The target is the uncharacterized protein YhaI from Bacillus subtilis.

Target sequence: MDSMDHRIERLEYYIQLLVKTVDMDRYPFYALLIDKGLSKEEGEAVMRICDELSEELATQKAQGFVTFDKLLALFAGQLNEKLDVHETIFALYEQGLYQELMEVFIDIMKHFD

Starting minibinder sequence: SEEEMIEEMIEELSEMQREVIREFRRAREEGDEETEEELMRMIVPLLRRKYILMQLLRELRRR

A model of the two together, with the target as the first chain:
């Protein structure tokens, strides 16, 4: 009979092995979630923020807006505290998630006033 | 060294950013819209400064 501690130790070992065998360069956002220890619920919350802001971006573009600084501020203000804003944006972008939104965010960060 | 100085500046900006975000969340929770909007305007400039320093650090490490 496996104790809870033995089962947890075995699962941690299996996860370490999987991380070493999977090409995490293809999945930098998932790698970031794993590295920072986000739960399923926390990871889904990040995706929900991006879903909502992507919809708002589309709405604002349709209304004729051309600057989107407030969307970046909202992203930064809602992002889980375990995650760095810049690192998360680049990870999402490189994994091909929320491409239009991330391109807007990167463009805002590259521009100086 | 230049690298250590830039790393320290990035750390200081990160702490400042966390404090601004924490206060932003508090203002939203309390319904203080004026404070919320003021703090929101501070977020993007901090992100830009940190981005620039991160790029400088990356360039120094390539050398």
């Amino acid at each position: 009979m496996d104790s809870m501690d033995h089962r947890i130790e075995r699962l941690e070992y299996y996860i370490q092995l999987l991380v070493k065998t999977v090409d995490m360069d293809r999945y930098p956002f998932y790698a970031l979630l794993i590295d920072k220890g986000l739960s399923k619920e926390e990871g889904e919350a990040v995706m929900r923020i991006c879903d909502e802001l992507s919809e708002e971006l589309a709405t604002q573009k349709a209304q004729g807006f051309v600057t989107f600084d407030k969307l970046l501020a909202l992203f930064a203000g809602q992002l889980n505290e375990k995650l760095d804003v810049h690192e998360t944006i680049f990870a999402l972008y490189e994994q091909g998630l929320y491409q239009e939104l991330m391109e807007v965010f990167i463009d805002i960060m590259k521009h100086f006033d | 060294s230049e690298e250590e100085m830039i790393e320290e500046m990035i750390e200081e900006l990160s702490e400042m950013q966390r404090e601004v975000i924490r206060e932003f969340r508090r203002a939203r929770e309390e319904g203080d819209e004026e404070t919320e909007e003021e703090l929101m305007r501070m977020i993007v400039p901090l992100l830009r400064r940190k981005y620039i320093l991160m790029q400088l650090l990356r360039e120094l490490r390539r050398r």

All structures and outcomes here are computed predictions, and none has been checked by experiment.

## Trial 1: F24Y, R48K

The F24Y, R48K variant is compared with the starting binder, and its predicted binding is about equivalent. On binder helix 1, Y24 rests against target G77 just as F24 does. On helix 2, K48 stays against target I108, M109 and H111 but gives up the arginine's salt bridge to D69. Binder R25 also loses target E81, yet neither loss carries a clear cost. The start remains the working design.

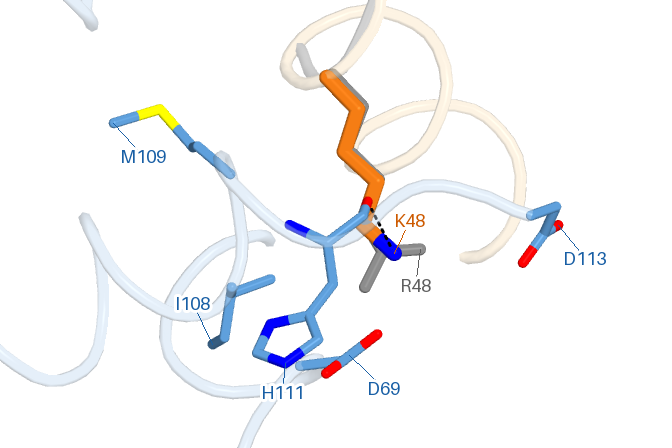
R48K beside target D69, I108, M109, H111 and D113, with the old side chain gray, the new one orange and target residues blue. Only one of the repeated predictions is pictured each time, with dashes for its possible hydrogen bonds; the discussion ignores those that don't recur across predictions.

## Trial 2: F24W

The predicted affinity of F24W comes out ahead of the working design. Tryptophan keeps the contact with target G77 and also reaches L74, so its larger ring probably buries more nonpolar surface. F24W is carried forward.

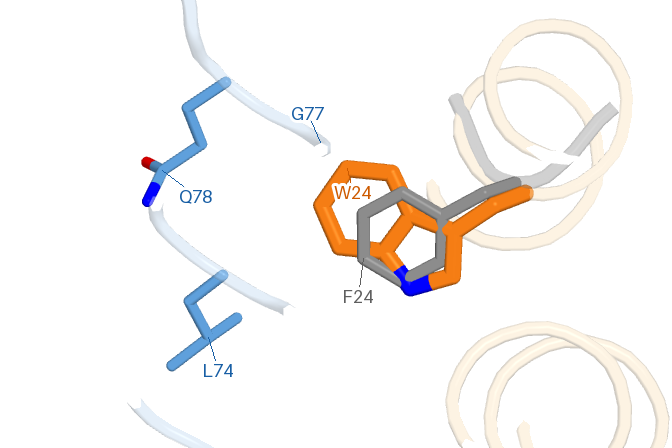
F24W with target L74, G77 and Q78.

## Trial 3: W24T, V44Y

In the model, W24T with V44Y appears to impair binding severely. The binder cannot be placed reliably, so only the old contacts offer clues. Threonine is probably too small to span target L74 and G77, while tyrosine may crowd the valine's site against target D69, L72 and A73. Either swap could be responsible, and both are dropped.

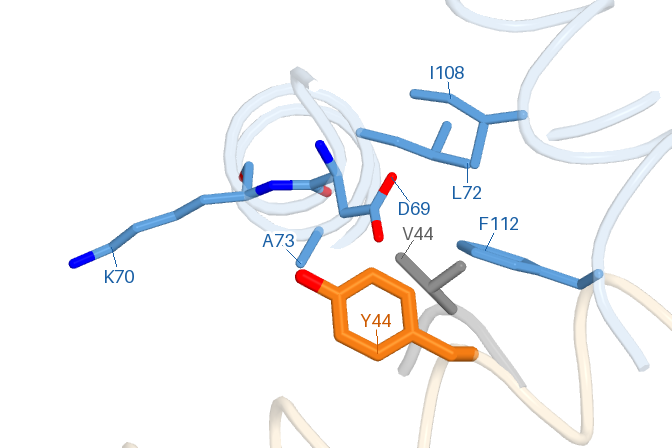
V44Y among target D69, K70, L72, A73, I108 and F112.

## Trial 4: R48K

Here the swap is R48K alone, and predicted binding holds about level. Lysine lies against target I108 and M109 without the arginine's D69 salt bridge or backbone hydrogen bonds, and binder W24 slips off target L74. The arginine's polar contacts seem dispensable, but the working design is unchanged.

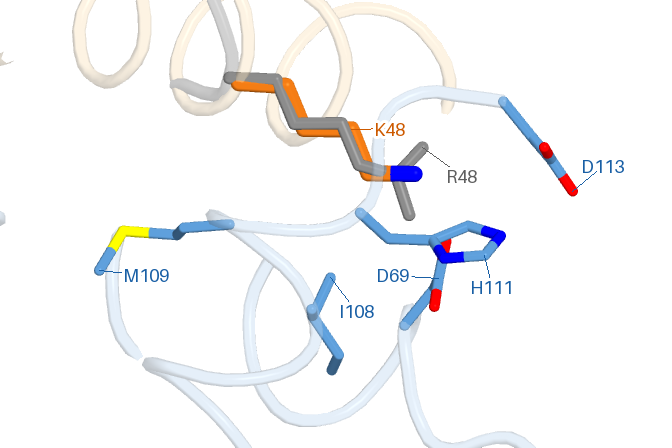
R48K with target D69, I108, M109, H111 and D113.

## Trial 5: L47Q, K50H

Given L47Q and K50H, the model expects greatly diminished binding, and no dependable complex emerges. In the working design, binder L47 nestles against target L72, V85 and H86, while binder K50 pairs with target D84. The swaps put a polar group in a largely nonpolar site and replace a positive charge with a mostly neutral ring. Either could hurt, and neither is kept.

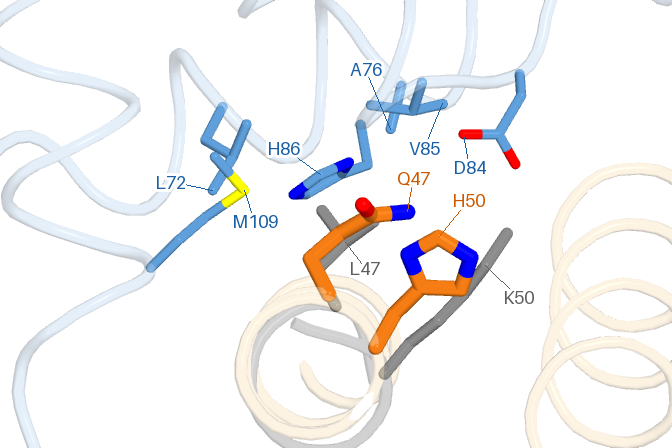
L47Q and K50H with target L72, A76, D84, V85, H86 and M109.

## Trial 6: L47Q

L47Q alone is set against the working design, and its binding is predicted to be far worse. Glutamine touches target V85 and M109 but loses L72 and H86, including the backbone hydrogen bond. Binder V44 and K50 lose target A73 and H86 respectively, though binder R49 picks up target F112. This swap suffices for a large loss, probably because an amide is costly to bury where leucine fits. It is discarded.

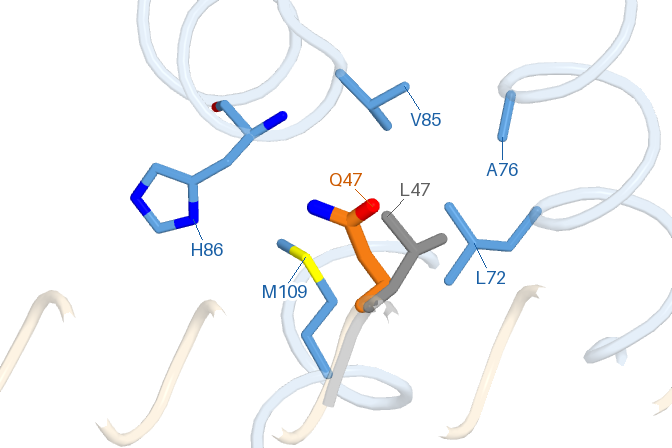
L47Q with target L72, A76, V85, H86 and M109.

## Trial 7: V44F, R48M

The computed affinity of V44F with R48M falls far behind. There is no trustworthy bound structure to inspect. Methionine cannot reproduce the arginine's salt bridge to target D69, and phenylalanine may be too bulky beside target L72 and A73. Crowding would also fit trial 3, but neither trial isolates position 44. Both swaps are dropped.

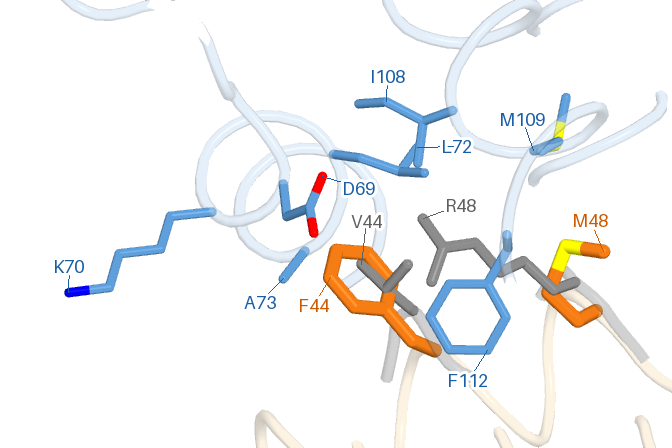
V44F and R48M with target residues including D69, L72, A73, I108 and M109.

## Trial 8: R48K, Q55M

R48K with Q55M appears to improve predicted binding slightly. Binder K48 trades the salt bridge with target D69 for one with D113, lies against I108 and M109, and keeps the hydrogen bond to the H111 backbone. Farther along helix 2, Q55 only grazes target F90, and M55 makes no lasting contact. Since R48K alone is neutral, methionine may supply the small gain, although its contacts do not show how. Both swaps join the working design.

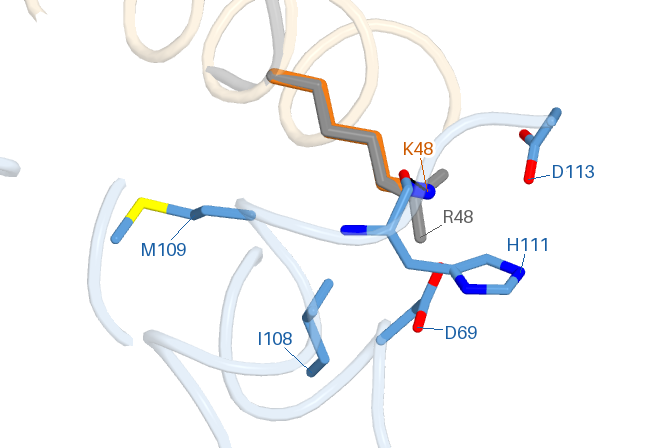
R48K near target D69, I108, M109, H111 and D113.

## Trial 9: E36A, M40Q

For E36A with M40Q, both on helix 2, modelled binding stays about the same. Position 36 has no stable target contact in either form. Binder M40 covers target K70, A73 and L74, whereas Q40 reaches only A73. The smaller footprint seems tolerated in this pairing, but neither swap is adopted.

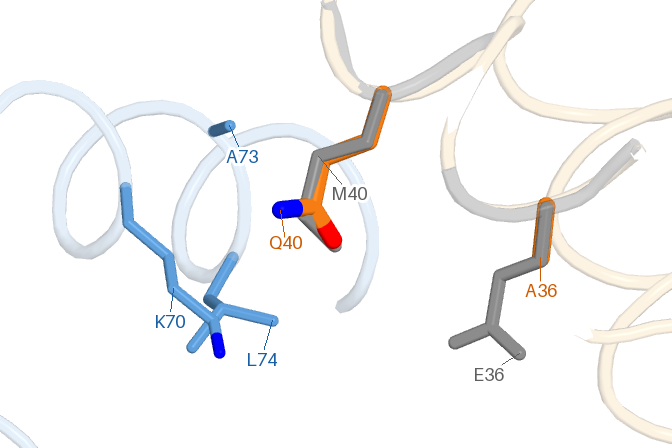
M40Q and E36A with target K70, A73 and L74.

## Trial 10: V44K, I52Y

Given V44K and I52Y, much weaker binding is expected. Binder K44 forms salt bridges with target D69 and D113 and touches I108, but leaves L72 and A73. Binder Y52 loses the isoleucine's contact with target F112, and binder K48 comes off target I108. The new charge pairs apparently cannot repay the lost nonpolar packing, though the blame cannot be divided between the swaps. Both are dropped.

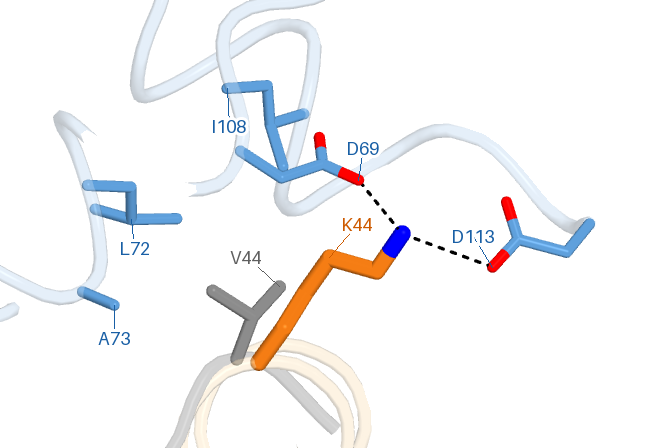
V44K with target D69, L72, A73, I108 and D113.

## Trial 11: I6L, V20A

The I6L, V20A variant is compared with the working design, and its computed binding is worse. Neither helix 1 position holds a target contact before or after, so contacts do not explain the result. Poorer packing within the binder is one possibility. The swaps are set aside.

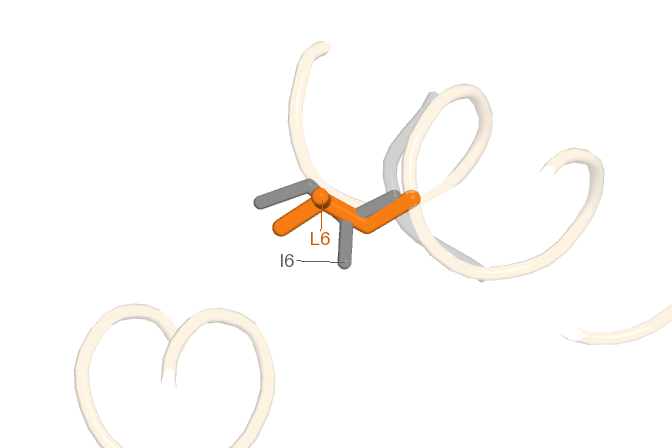
I6L, with no target residue near enough to draw.

## Trial 12: R25K, K48N

The predicted affinity of R25K with K48N comes out behind. Binder K25 keeps the salt bridge to target E81 but lacks the arginine's hydrogen bonds to the G77 and L79 backbone, so charge alone may not suffice there. The shorter, neutral N48 loses target I108 and D113. Binder I21 and Y51 also lose target A76 and M109 respectively. Either swap may contribute, and neither is kept.

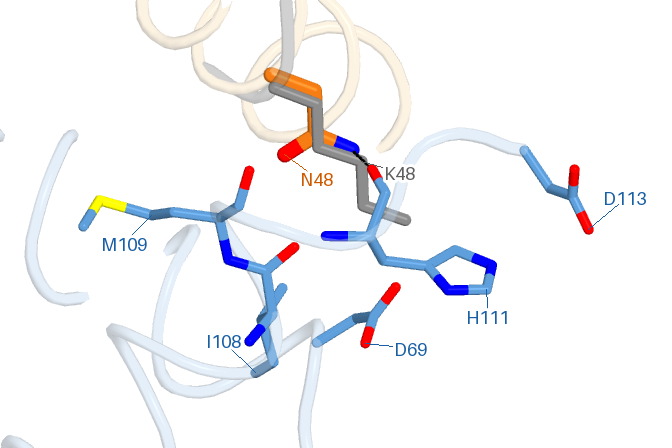
K48N with target D69, I108, M109, H111 and D113.

## Trial 13: R58K

R58K appears to have little effect on modelled binding. Neither side chain at this helix 2 position engages the target steadily, and the charge is preserved, which plausibly explains the tie. The working design keeps R58.

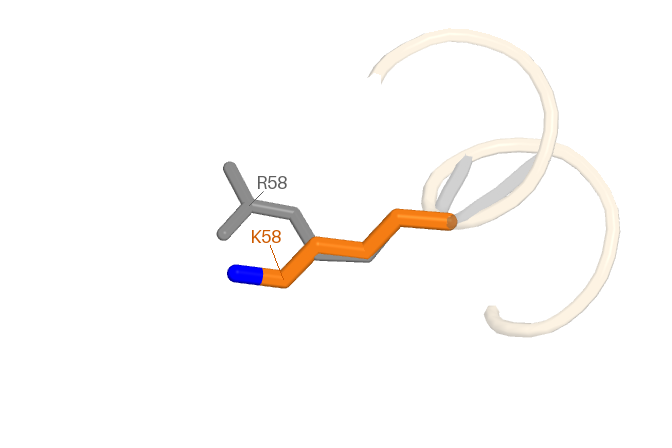
R58K, with no target residue in drawing range.

## Trial 14: M42R, P45Y

The swaps here are M42R and P45Y, and predicted binding improves. Neither position has a persistent target contact before or after, while binder I21 and V44 lose target A76 and L72 respectively, so contacts leave the gain unexplained. Removing a proline may steady helix 2, but P45Y is not tried alone. Both swaps are carried forward.

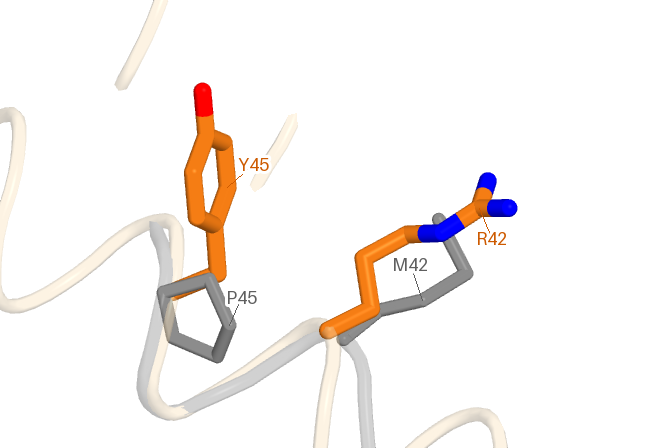
P45Y and M42R, with no target residue close enough to show.

## Trial 15: R28A, M40Q

Given R28A and M40Q, the model expects diminished binding. On helix 1, alanine removes the arginine's glancing contact with target L74 and Q78. Binder Q40 keeps target K70 and A73 but loses L74. Binder V44 also leaves target A73, and binder K48 loses its hydrogen bond to target H111. Since M40Q is tolerated in trial 9, R28A is suspect, but the backgrounds differ. Both are dropped.

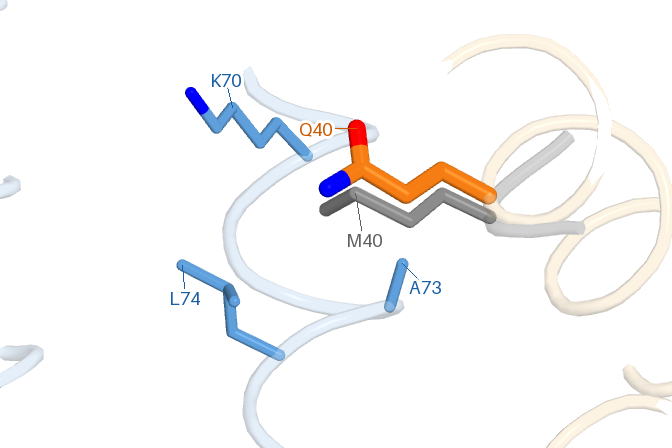
M40Q with target K70, A73 and L74.

## Trial 16: K50T, M54Q

Weighed against the working design, K50T with M54Q is predicted to bind worse. Both positions still touch target H86, but threonine cannot form the salt bridge to target D84, and glutamine offers a more polar surface than methionine. Either could matter. Binder K48 loses its hydrogen bond to target H111, and new contacts from binder W24 and R25 to target Q78 and E81 evidently do not compensate. Neither swap is kept.

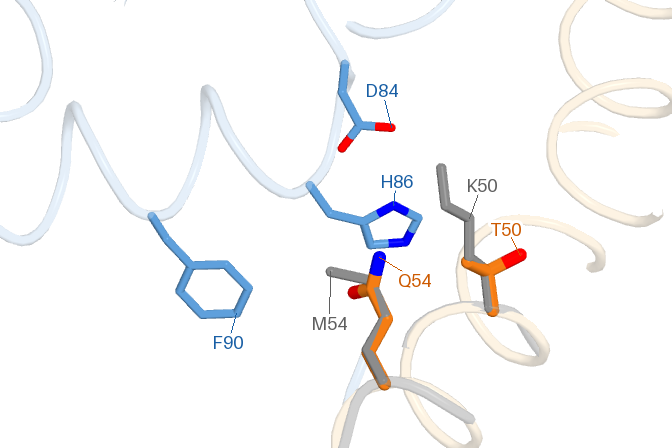
K50T and M54Q with target D84, H86 and F90.

## Trial 17: Q17I, T35S

The computed affinity of Q17I with T35S comes out ahead. On helix 1, I17 brushes target H86, where glutamine has no regular contact, while position 35 on helix 2 stays out of the interface. Binder I21 regains target A76, and binder I43 loses target A73. Isoleucine may extend the nonpolar face, but the swaps are not separated. Both are kept.

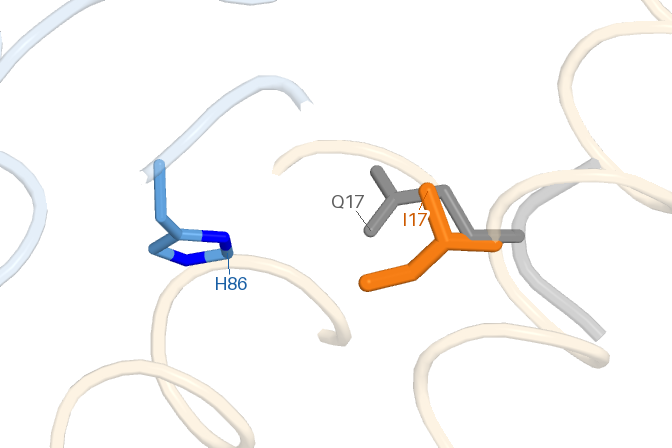
Q17I with target H86.

## The resulting design

The best design overall carries Q17I, F24W, T35S, M42R, P45Y, R48K and Q55M. It is predicted to bind far better than the start, and its interface is modelled with confidence.

Final sequence: SEEEMIEEMIEELSEMIREVIREWRRAREEGDEESEEELMRRIVYLLKRKYILMMLLRELRRR

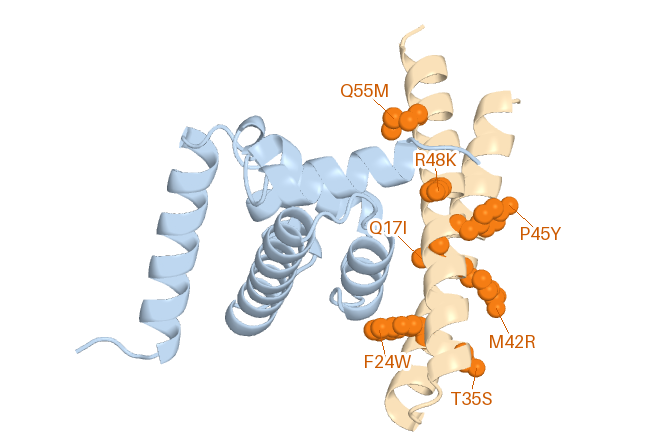
The whole final complex, with the target pale blue, the binder pale orange and side chains that differ from the start as orange spheres.

## What the predictions favor

Binder helix 2 carries most of the interface. The clearest preference is for leucine at 47, against target L72, V85 and H86, and a compact nonpolar residue seems to suit 44, beside target A73. Binder K50 supplies a positive charge for target D84. Binder Y51, M54 and M55 cover the target's H86 and F90 patch, while binder M40 and I52 meet target L74 and F112 respectively. Position 48 accepts either long, positive side chain near target I108 and M109.

On helix 1, the predictions favor tryptophan at 24 over target L74 and G77, with binder I21 against target A76 and an arginine at 25 that reaches both target E81 and the nearby backbone. Positions outside the interface also count, possibly by supporting the helices.

The predictions argue against polar glutamine at 47. On the weaker evidence of paired swaps, they also discourage aromatic or positively charged residues at 44, a small residue at 24, and removing the positive charge at 48 or 50.